# Side-chain swaps in a minibinder against a Lactiplantibacillus phage protein

Target, a phage protein from Lactiplantibacillus: MSDVIKLEVPSDSMTFEIGDKSYTVSFADKSFAVFTDQYNDIKMAEVKLQQELHHRSVELTDKEAQLEKDMINEPMTALDHKKQILQRRYLRMYDDIQNKYKLEAKERFYQLLDGMFGKNAGKELYHTCNDSMVVFAKVVAQIMINVEQHTDISDYRDKYLQSITELRKNEQ

Starting binder: SISFLAFQMLSFEYIIKGEPIKDSNRKAYKTLYNIFKMALEKAEKEEGLTEEDKKIIEHAKEVLKKMKEKLNQ

Here is the predicted structure of the unmutated complex.
């Protein structure tokens, strides 16, 4: 009769206590790279948001300068009034741009968290964050800090983020 | 809107902690600062603000002051 040898299979995983629930991520060979890439896509989308807001601010600056030229002989109160109208129009535009980003970012956060913790984890965590993208983004950032500290890939991440930073600088 | 203030503060806090604003970007950031200020002034006049909304508004005032200082560097 052969003996049965019991081997414990090591499991590289992390468990997070968030709200009143536990969320566990398991690190298979490819899953860490997938999570890192998904999170970097989220950070890339924020860079694109800031580039768009900056672009619109340049546009507004140019339009305000043109108003000053066009109204050089007008009272300052009339110029200020037209500037305020223009600024209110751009405020609505900025709000629309941010809202589009928030919807797209929320879907990316869902994909990341569902991949890490299982089906519907993203929606559960968003609700735990009181449906606040600001709180949600902070929670996801804390999760990813711990995930990245758990592995010895900090040098690779730093080099990748440095490359993204240089790309952002060159696109301006 | 209150949502605009909350989200834009994250970007401004990054700028405040970072390197001095490049001269080529200063005017565009000043314009964005002015839009944020206008949104804050409108938010202060809103009725029915929650306690969380009031906290966002108070934080936005702090960020506005620091951003003004950053723009003057």
């Amino acid at each position: 009769m052969s003996d049965v040898i019991k081997l414990e299979v090591p499991s590289d995983s992390m468990t997070f206590e968030i709200g009143d629930k536990s969320y566990t991520v398991s690190f298979a060979d490819k899953s860490f790279a997938v999570f890192t890439d998904q999170y970097n896509d989220i950070k890339m989308a924020e860079v694109k948001l800031q580039q768009e807001l900056h672009h619109r601010s340049v546009e507004l600056t140019d339009k305000e300068a043109q108003l000053e030229k066009d109204m050089i002989n007008e009272p300052m109160t009339a110029l200020d009034h037209k500037k305020q109208i223009l600024q209110r129009r751009y405020l609505r535009m900025y709000d629309d741009i941010q809202n589009k980003y928030k919807l797209e970012a929320k879907e990316r956060f869902y994909q990341l968290l569902d991949g890490m913790f299982g089906k519907n984890a993203g929606k559960e965590l968003y609700h735990t964050c009181n449906d606040s993208m600001v709180v949600f983004a902070k929670v996801v950032a804390q999760i990813m800090i711990n995930v990245e500290q758990h592995t010895d890939i900090s040098d690779y991440r730093d080099k990748y983020l440095q490359s993204i930073t240089e790309l952002r600088k060159n696109e301006q | 809107s209150i949502s605009f203030l909350a989200f834009q503060m994250l970007s401004f806090e990054y700028i405040i902690k970072g390197e001095p604003i490049k001269d080529s970007n200063r005017k565009a950031y000043k314009t964005l600062y002015n839009i944020f200020k206008m949104a804050l002034e409108k938010a202060e006049k809103e009725e029915g603000l929650t306690e969380e909304d009031k906290k966002i508004i108070e934080h936005a005032k702090e960020v506005l002051k620091k951003m003004k200082e950053k723009l003057n560097q």

All structures and outcomes here are computed predictions, and no binding was measured.

## 1. Tyr14Gln/Lys42Glu

Binder Tyr14, in helix 1, made no steady target contact, and Lys42, in helix 2, only grazed target Leu91. Modeling suggested that the binder gained a great deal of affinity from these swaps, and the variant became the template.

Gln14 also stayed off the target, while Glu42 formed a salt bridge with target Arg88. Replacing a positive charge with a negative one near an arginine is a plausible explanation, but neither swap was tried alone.

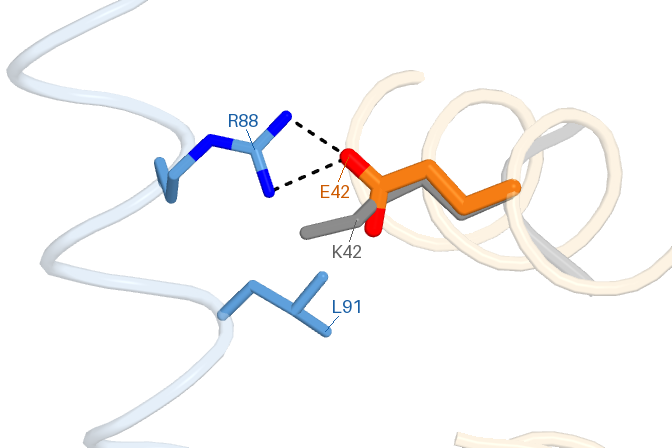
Lys42Glu near target Arg88 and Leu91, with the old side chain gray, the new one orange and target residues blue. Each close-up shows one of several predicted models, with close polar atoms joined by dashes; the text goes by what most predictions agree on, which may be fewer bonds.

## 2. Ala6Trp

Ala6, in the binder's first helix, brushed target Val134. The variant showed much poorer predicted binding and was dropped.

Trp6 packed against Val134, but binder Leu10 lost its hold on that residue. Although binder Ser11 gained packing on target Gln50, the bulky ring probably displaced a better arrangement.

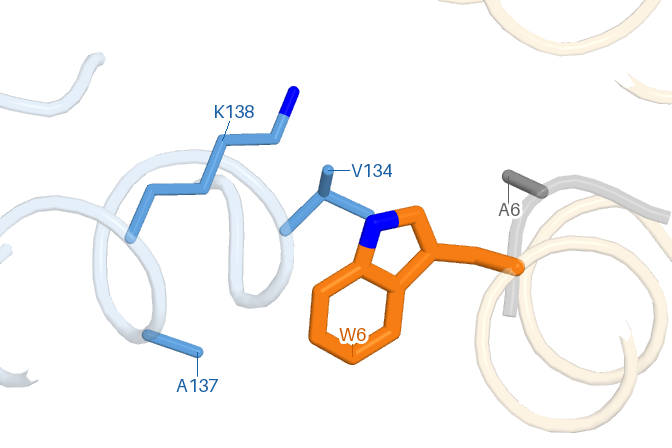
Ala6Trp beside target Val134, Ala137 and Lys138.

## 3. Ser1Arg

Ser1, in the binder's opening loop, hydrogen-bonded to target Asp95. Arginine here made little difference to predicted binding, so the template stayed.

Despite its complementary charge, Arg1 found no steady partner, and binder Tyr29 lost contact with target His54. A chain end is often mobile, which may make its hydrogen bond cheap to lose.

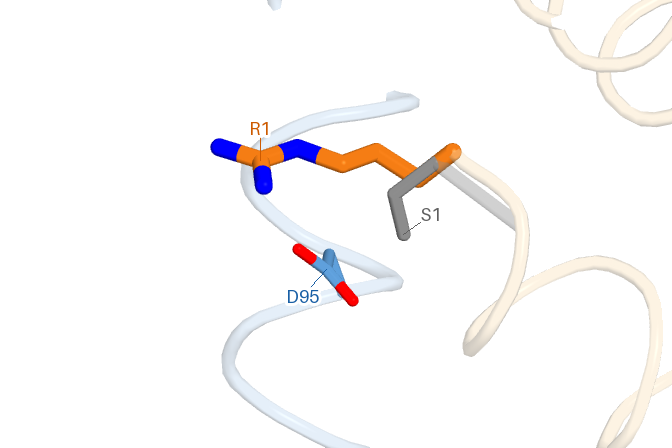
Ser1Arg near target Asp95.

## 4. Ile35Val

Binder Ile35, in helix 2, rested against target Leu60, Gln87, Leu91 and Tyr94. The swap was predicted to be beneficial and was carried forward.

Val35 kept all but Leu60, and binder Lys27 came away from target Thr61. Lost contacts do not explain a gain, though the smaller hydrophobic side chain may fit more comfortably.

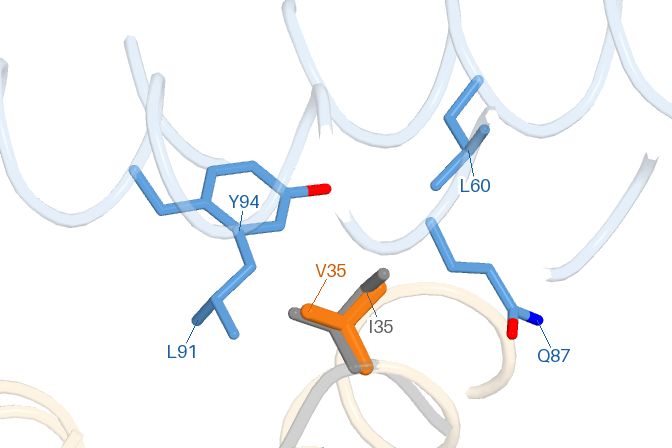
Ile35Val among target Leu60, Gln87, Leu91 and Tyr94.

## 5. Met38Leu

Further along that helix, Met38 packed against target Gln87, Arg88 and Leu91. Modeling suggested that the binder retained its affinity with leucine, and the template kept methionine.

Leu38 held Gln87 and Arg88 but not Leu91. Glutamine and arginine have nonpolar stems beneath their polar tips, and a similarly sized hydrophobic residue can probably cover them about as well.

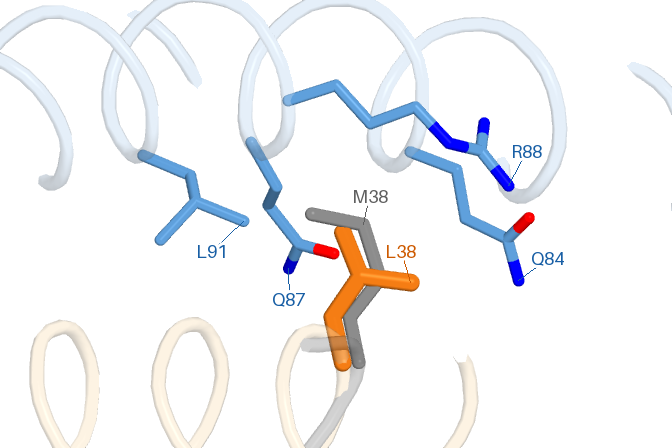
Met38Leu with target Gln84, Gln87, Arg88 and Leu91.

## 6. Ser11Tyr

Binder Ser11, in helix 1, hydrogen-bonded to target Gln50. The variant bound more poorly in the prediction and was set aside.

Tyr11 packed on Gln50 without that bond, while binder Thr31 picked up target Ser57. A ring against the glutamine was apparently a poor substitute for a small, well-placed hydroxyl.

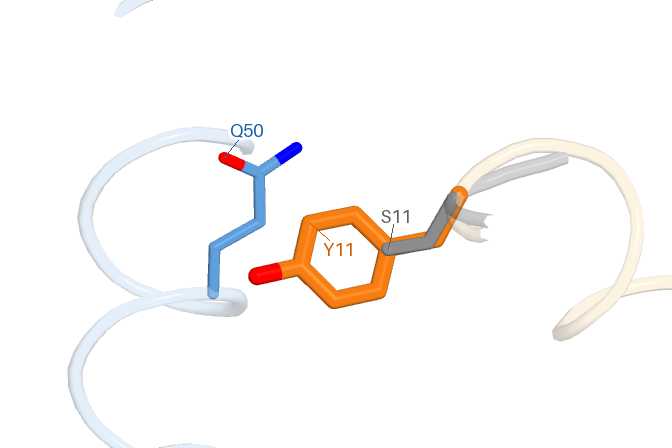
Ser11Tyr beside target Gln50.

## 7. Glu42Asp

The template's Glu42 formed the salt bridge with target Arg88. Shortening it to aspartate left predicted binding about the same, so glutamate remained.

Asp42 still reached Arg88. The long, flexible arginine can probably meet either acid, suggesting that charge matters more here than length.

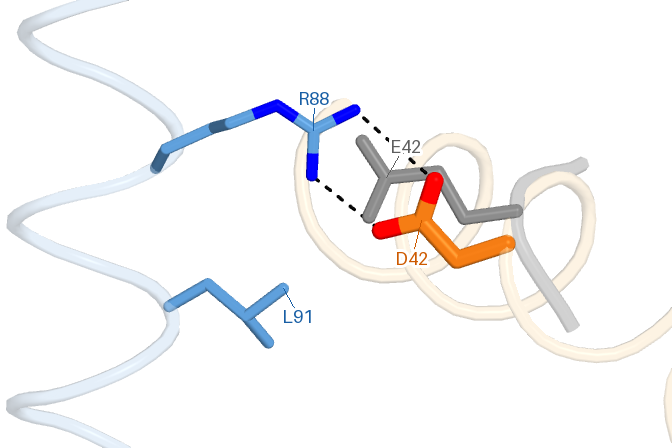
Glu42Asp near target Arg88 and Leu91.

## 8. Thr31Ser

Binder Thr31, in helix 2, packed on target Leu60 and hydrogen-bonded to Thr61. The swap was computed to be inconsequential and was not kept.

Ser31 preserved both interactions and added a hydrogen bond to target Glu64. Binder Lys27 also gained packing and a backbone hydrogen bond with Thr61. The shared hydroxyl may be what counts, since the additions brought no clear benefit.

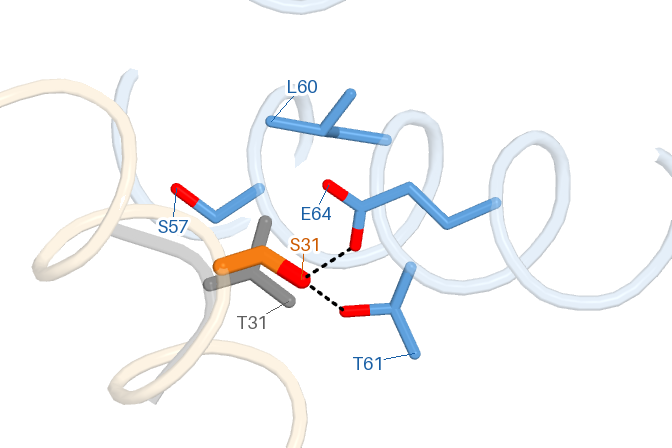
Thr31Ser with target Ser57, Leu60, Thr61 and Glu64.

## 9. Asn25Ser

In the template, Asn25 of helix 2 lay against target His54. Modeled affinity held steady with serine, and the template stood.

Ser25 only skimmed the histidine, which suggests that this contact contributed little.

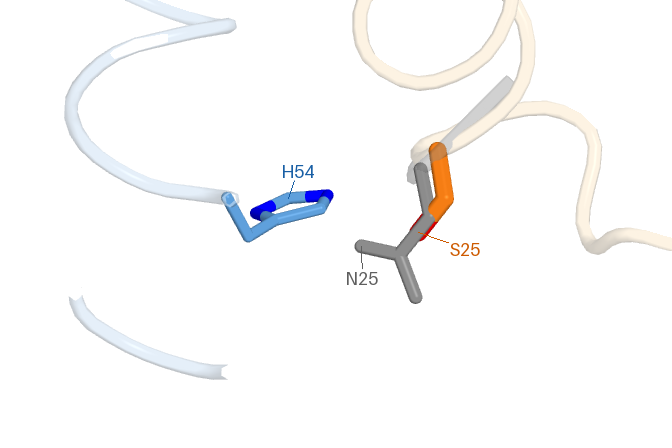
Asn25Ser beside target His54.

## 10. Met38Lys

This swap put lysine where binder Met38 covered target Gln87, Arg88 and Leu91. The variant showed far poorer predicted binding and was discarded.

The complex could not be modeled with confidence, so there were no reliable contacts to read. A positive charge next to Arg88, on a surface that had accepted methionine and leucine, was probably unfavorable.

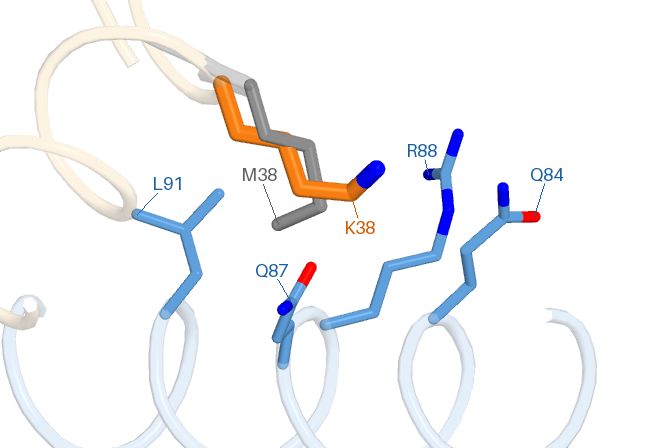
Met38Lys with target Gln84, Gln87, Arg88 and Leu91.

## 11. Thr31Ser/Met38Leu

Binder Thr31 touched target Leu60 and Thr61, and Met38 touched Gln87, Arg88 and Leu91. Swapping both did little to predicted binding, and the template was unchanged.

Ser31 again added target Glu64, and binder Lys27 again engaged Thr61. Leu38 traded Leu91 for target Gln84. These conservative swaps seemed as interchangeable with the originals together as they had been apart.

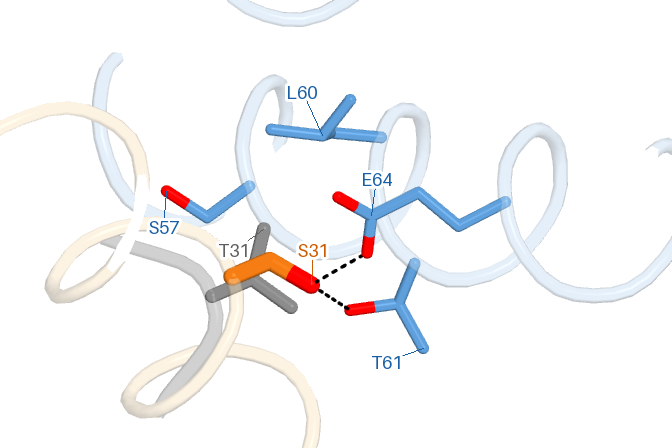
Thr31Ser, from the combined variant, with target Ser57, Leu60, Thr61 and Glu64.

## 12. Met38Ala

Alanine removed most of the side chain that binder Met38 laid across target Gln87, Arg88 and Leu91. The predicted verdict was strongly detrimental, so Met38 stayed.

Ala38 hardly reached Gln87, and binder Val35 lost that contact too, although Thr31 gained target Ser57. Taken with leucine and lysine, this suggested that position 38 needs both bulk and nonpolar character.

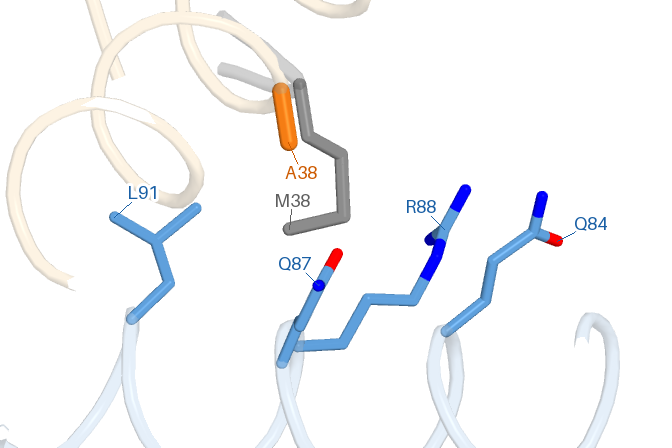
Met38Ala with target Gln84, Gln87, Arg88 and Leu91.

## 13. Phe4Thr

Binder Phe4, early in helix 1, packed against target Leu91, Tyr94 and Gln98. Modeling suggested that the binder gained affinity with threonine, and this variant became the template.

Thr4 packed on target Asp95 and hydrogen-bonded to it. Meanwhile binder Phe36, in helix 2, took over the packing on Leu91 and Tyr94. Removing one ring seems to have made room for another, keeping that hydrophobic patch covered while adding a polar contact.

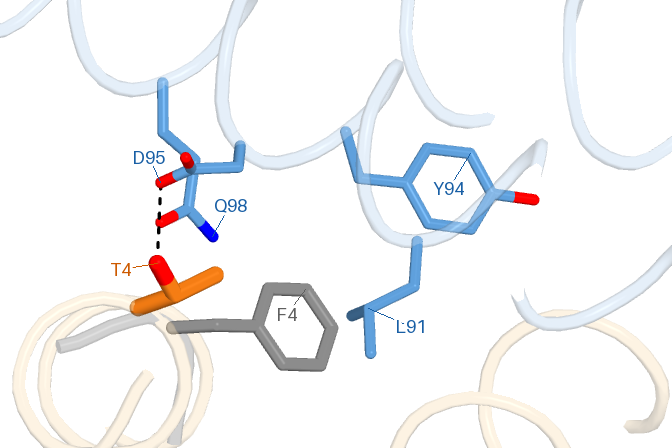
Phe4Thr among target Leu91, Tyr94, Asp95 and Gln98.

## 14. Gln8Met/Asn25Val

Binder Gln8, in helix 1, hydrogen-bonded to target Gln98, while Asn25 now only grazed His54. The variant showed much weaker predicted binding, and neither swap was kept.

Met8 packed on Gln98 without the hydrogen bond, and Val25 remained marginal. Binder Phe36 lost target Leu91 and Tyr94, and Ala28 lost Ser57. New contacts from binder Lys27 to Thr61 and from Glu42 to Arg92 apparently did not compensate. The missing glutamine bond was a plausible cause, but this variant alone could not separate the swaps.

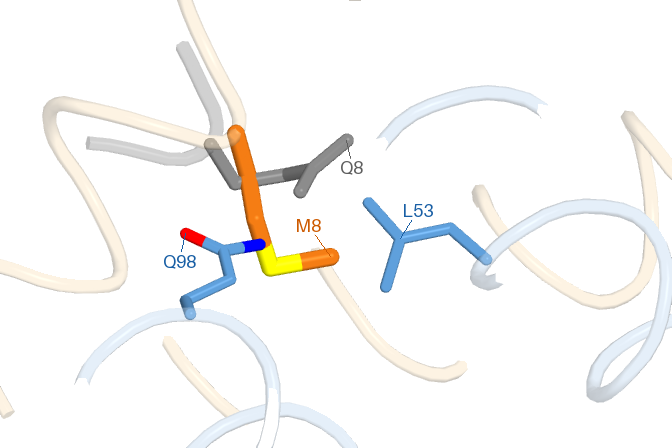
Gln8Met near target Leu53 and Gln98.

## 15. Met38Leu with Thr4 in place

In the current template, binder Met38 still packed on target Gln87, Arg88 and Leu91. Leucine neither helped nor hurt predicted binding appreciably, so methionine remained.

Leu38 covered target Gln84, Gln87 and Arg88, again suggesting that either sizeable hydrophobic side chain would serve.

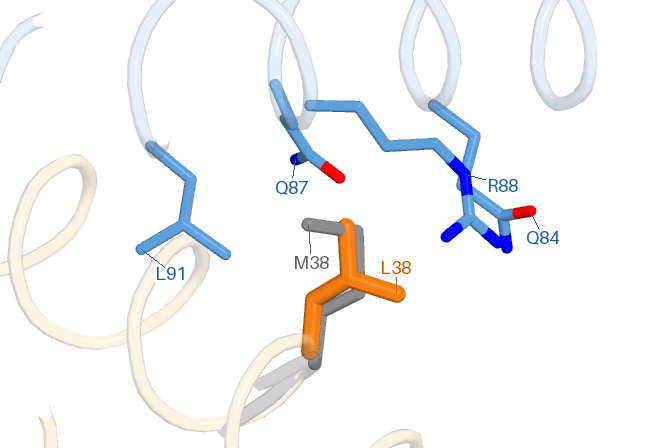
Met38Leu with target Gln84, Gln87, Arg88 and Leu91.

## 16. Thr31Ser with Thr4 in place

Binder Thr31 still packed on target Leu60 and hydrogen-bonded to Thr61. The predicted effect of serine was negligible, and it was not adopted.

Ser31 kept those contacts, and its bond to Glu64 and binder Lys27's contacts with Thr61 reappeared. As before, a longer list of contacts did not mean a better design.

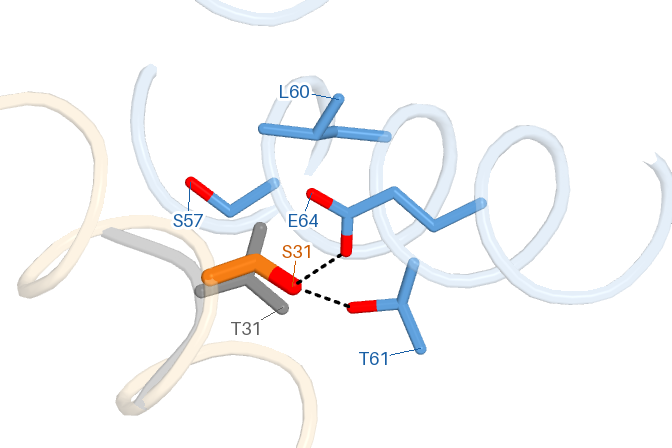
Thr31Ser with target Ser57, Leu60, Thr61 and Glu64.

## 17. Asn25Val

Binder Asn25 made only glancing contact with target His54. Modeling suggested that affinity was retained with valine, and the template stayed.

Val25 packed on His54 to no clear advantage. Because this swap was harmless alone on the same template, Gln8Met was the likely source of the loss in variant 14.

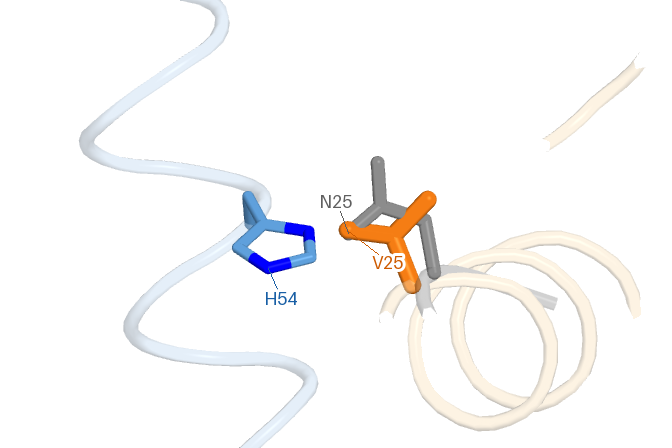
Asn25Val beside target His54.

## What this target wants from a binder

The best design carried Phe4Thr/Tyr14Gln/Ile35Val/Lys42Glu. It had a confidently modeled interface and was predicted to bind far better than the starting binder.

Final binder: SISTLAFQMLSFEQIIKGEPIKDSNRKAYKTLYNVFKMALEEAEKEEGLTEEDKKIIEHAKEVLKKMKEKLNQ

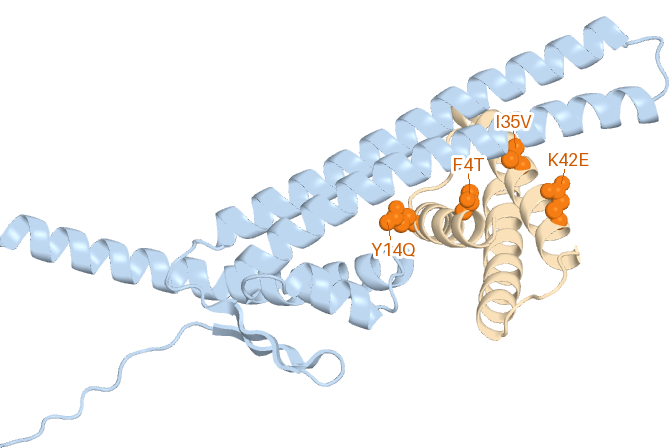
The final complex, with the target pale blue, the binder pale orange and the side chains that differ from the start as orange spheres.

The predictions favor a hydrophobic face on binder helix 2, where Leu32, Val35, Phe36, Met38 and Ala39 together cover target Gln87, Arg88, Leu91 and Tyr94. Valine was preferred to isoleucine at 35, and position 38 suited methionine or leucine. Either acid at 42 paired with target Arg88, and either threonine or serine at 31 bonded to Thr61.

On helix 1, they favor polar partners for the target's polar residues: Thr4 for Asp95, Ser11 for Gln50 and probably Gln8 for Gln98. Binder Phe7 and Leu10 packed on target Val134, Ser3 bonded to Lys102, and Ala28 of helix 2 sat against His54, Ser57 and Val58, though none of these binder positions was varied.

Positions 1 and 25 tolerated the swaps tried. The predictions argue against tryptophan at 6, tyrosine at 11, lysine or alanine at 38, and probably methionine at 8.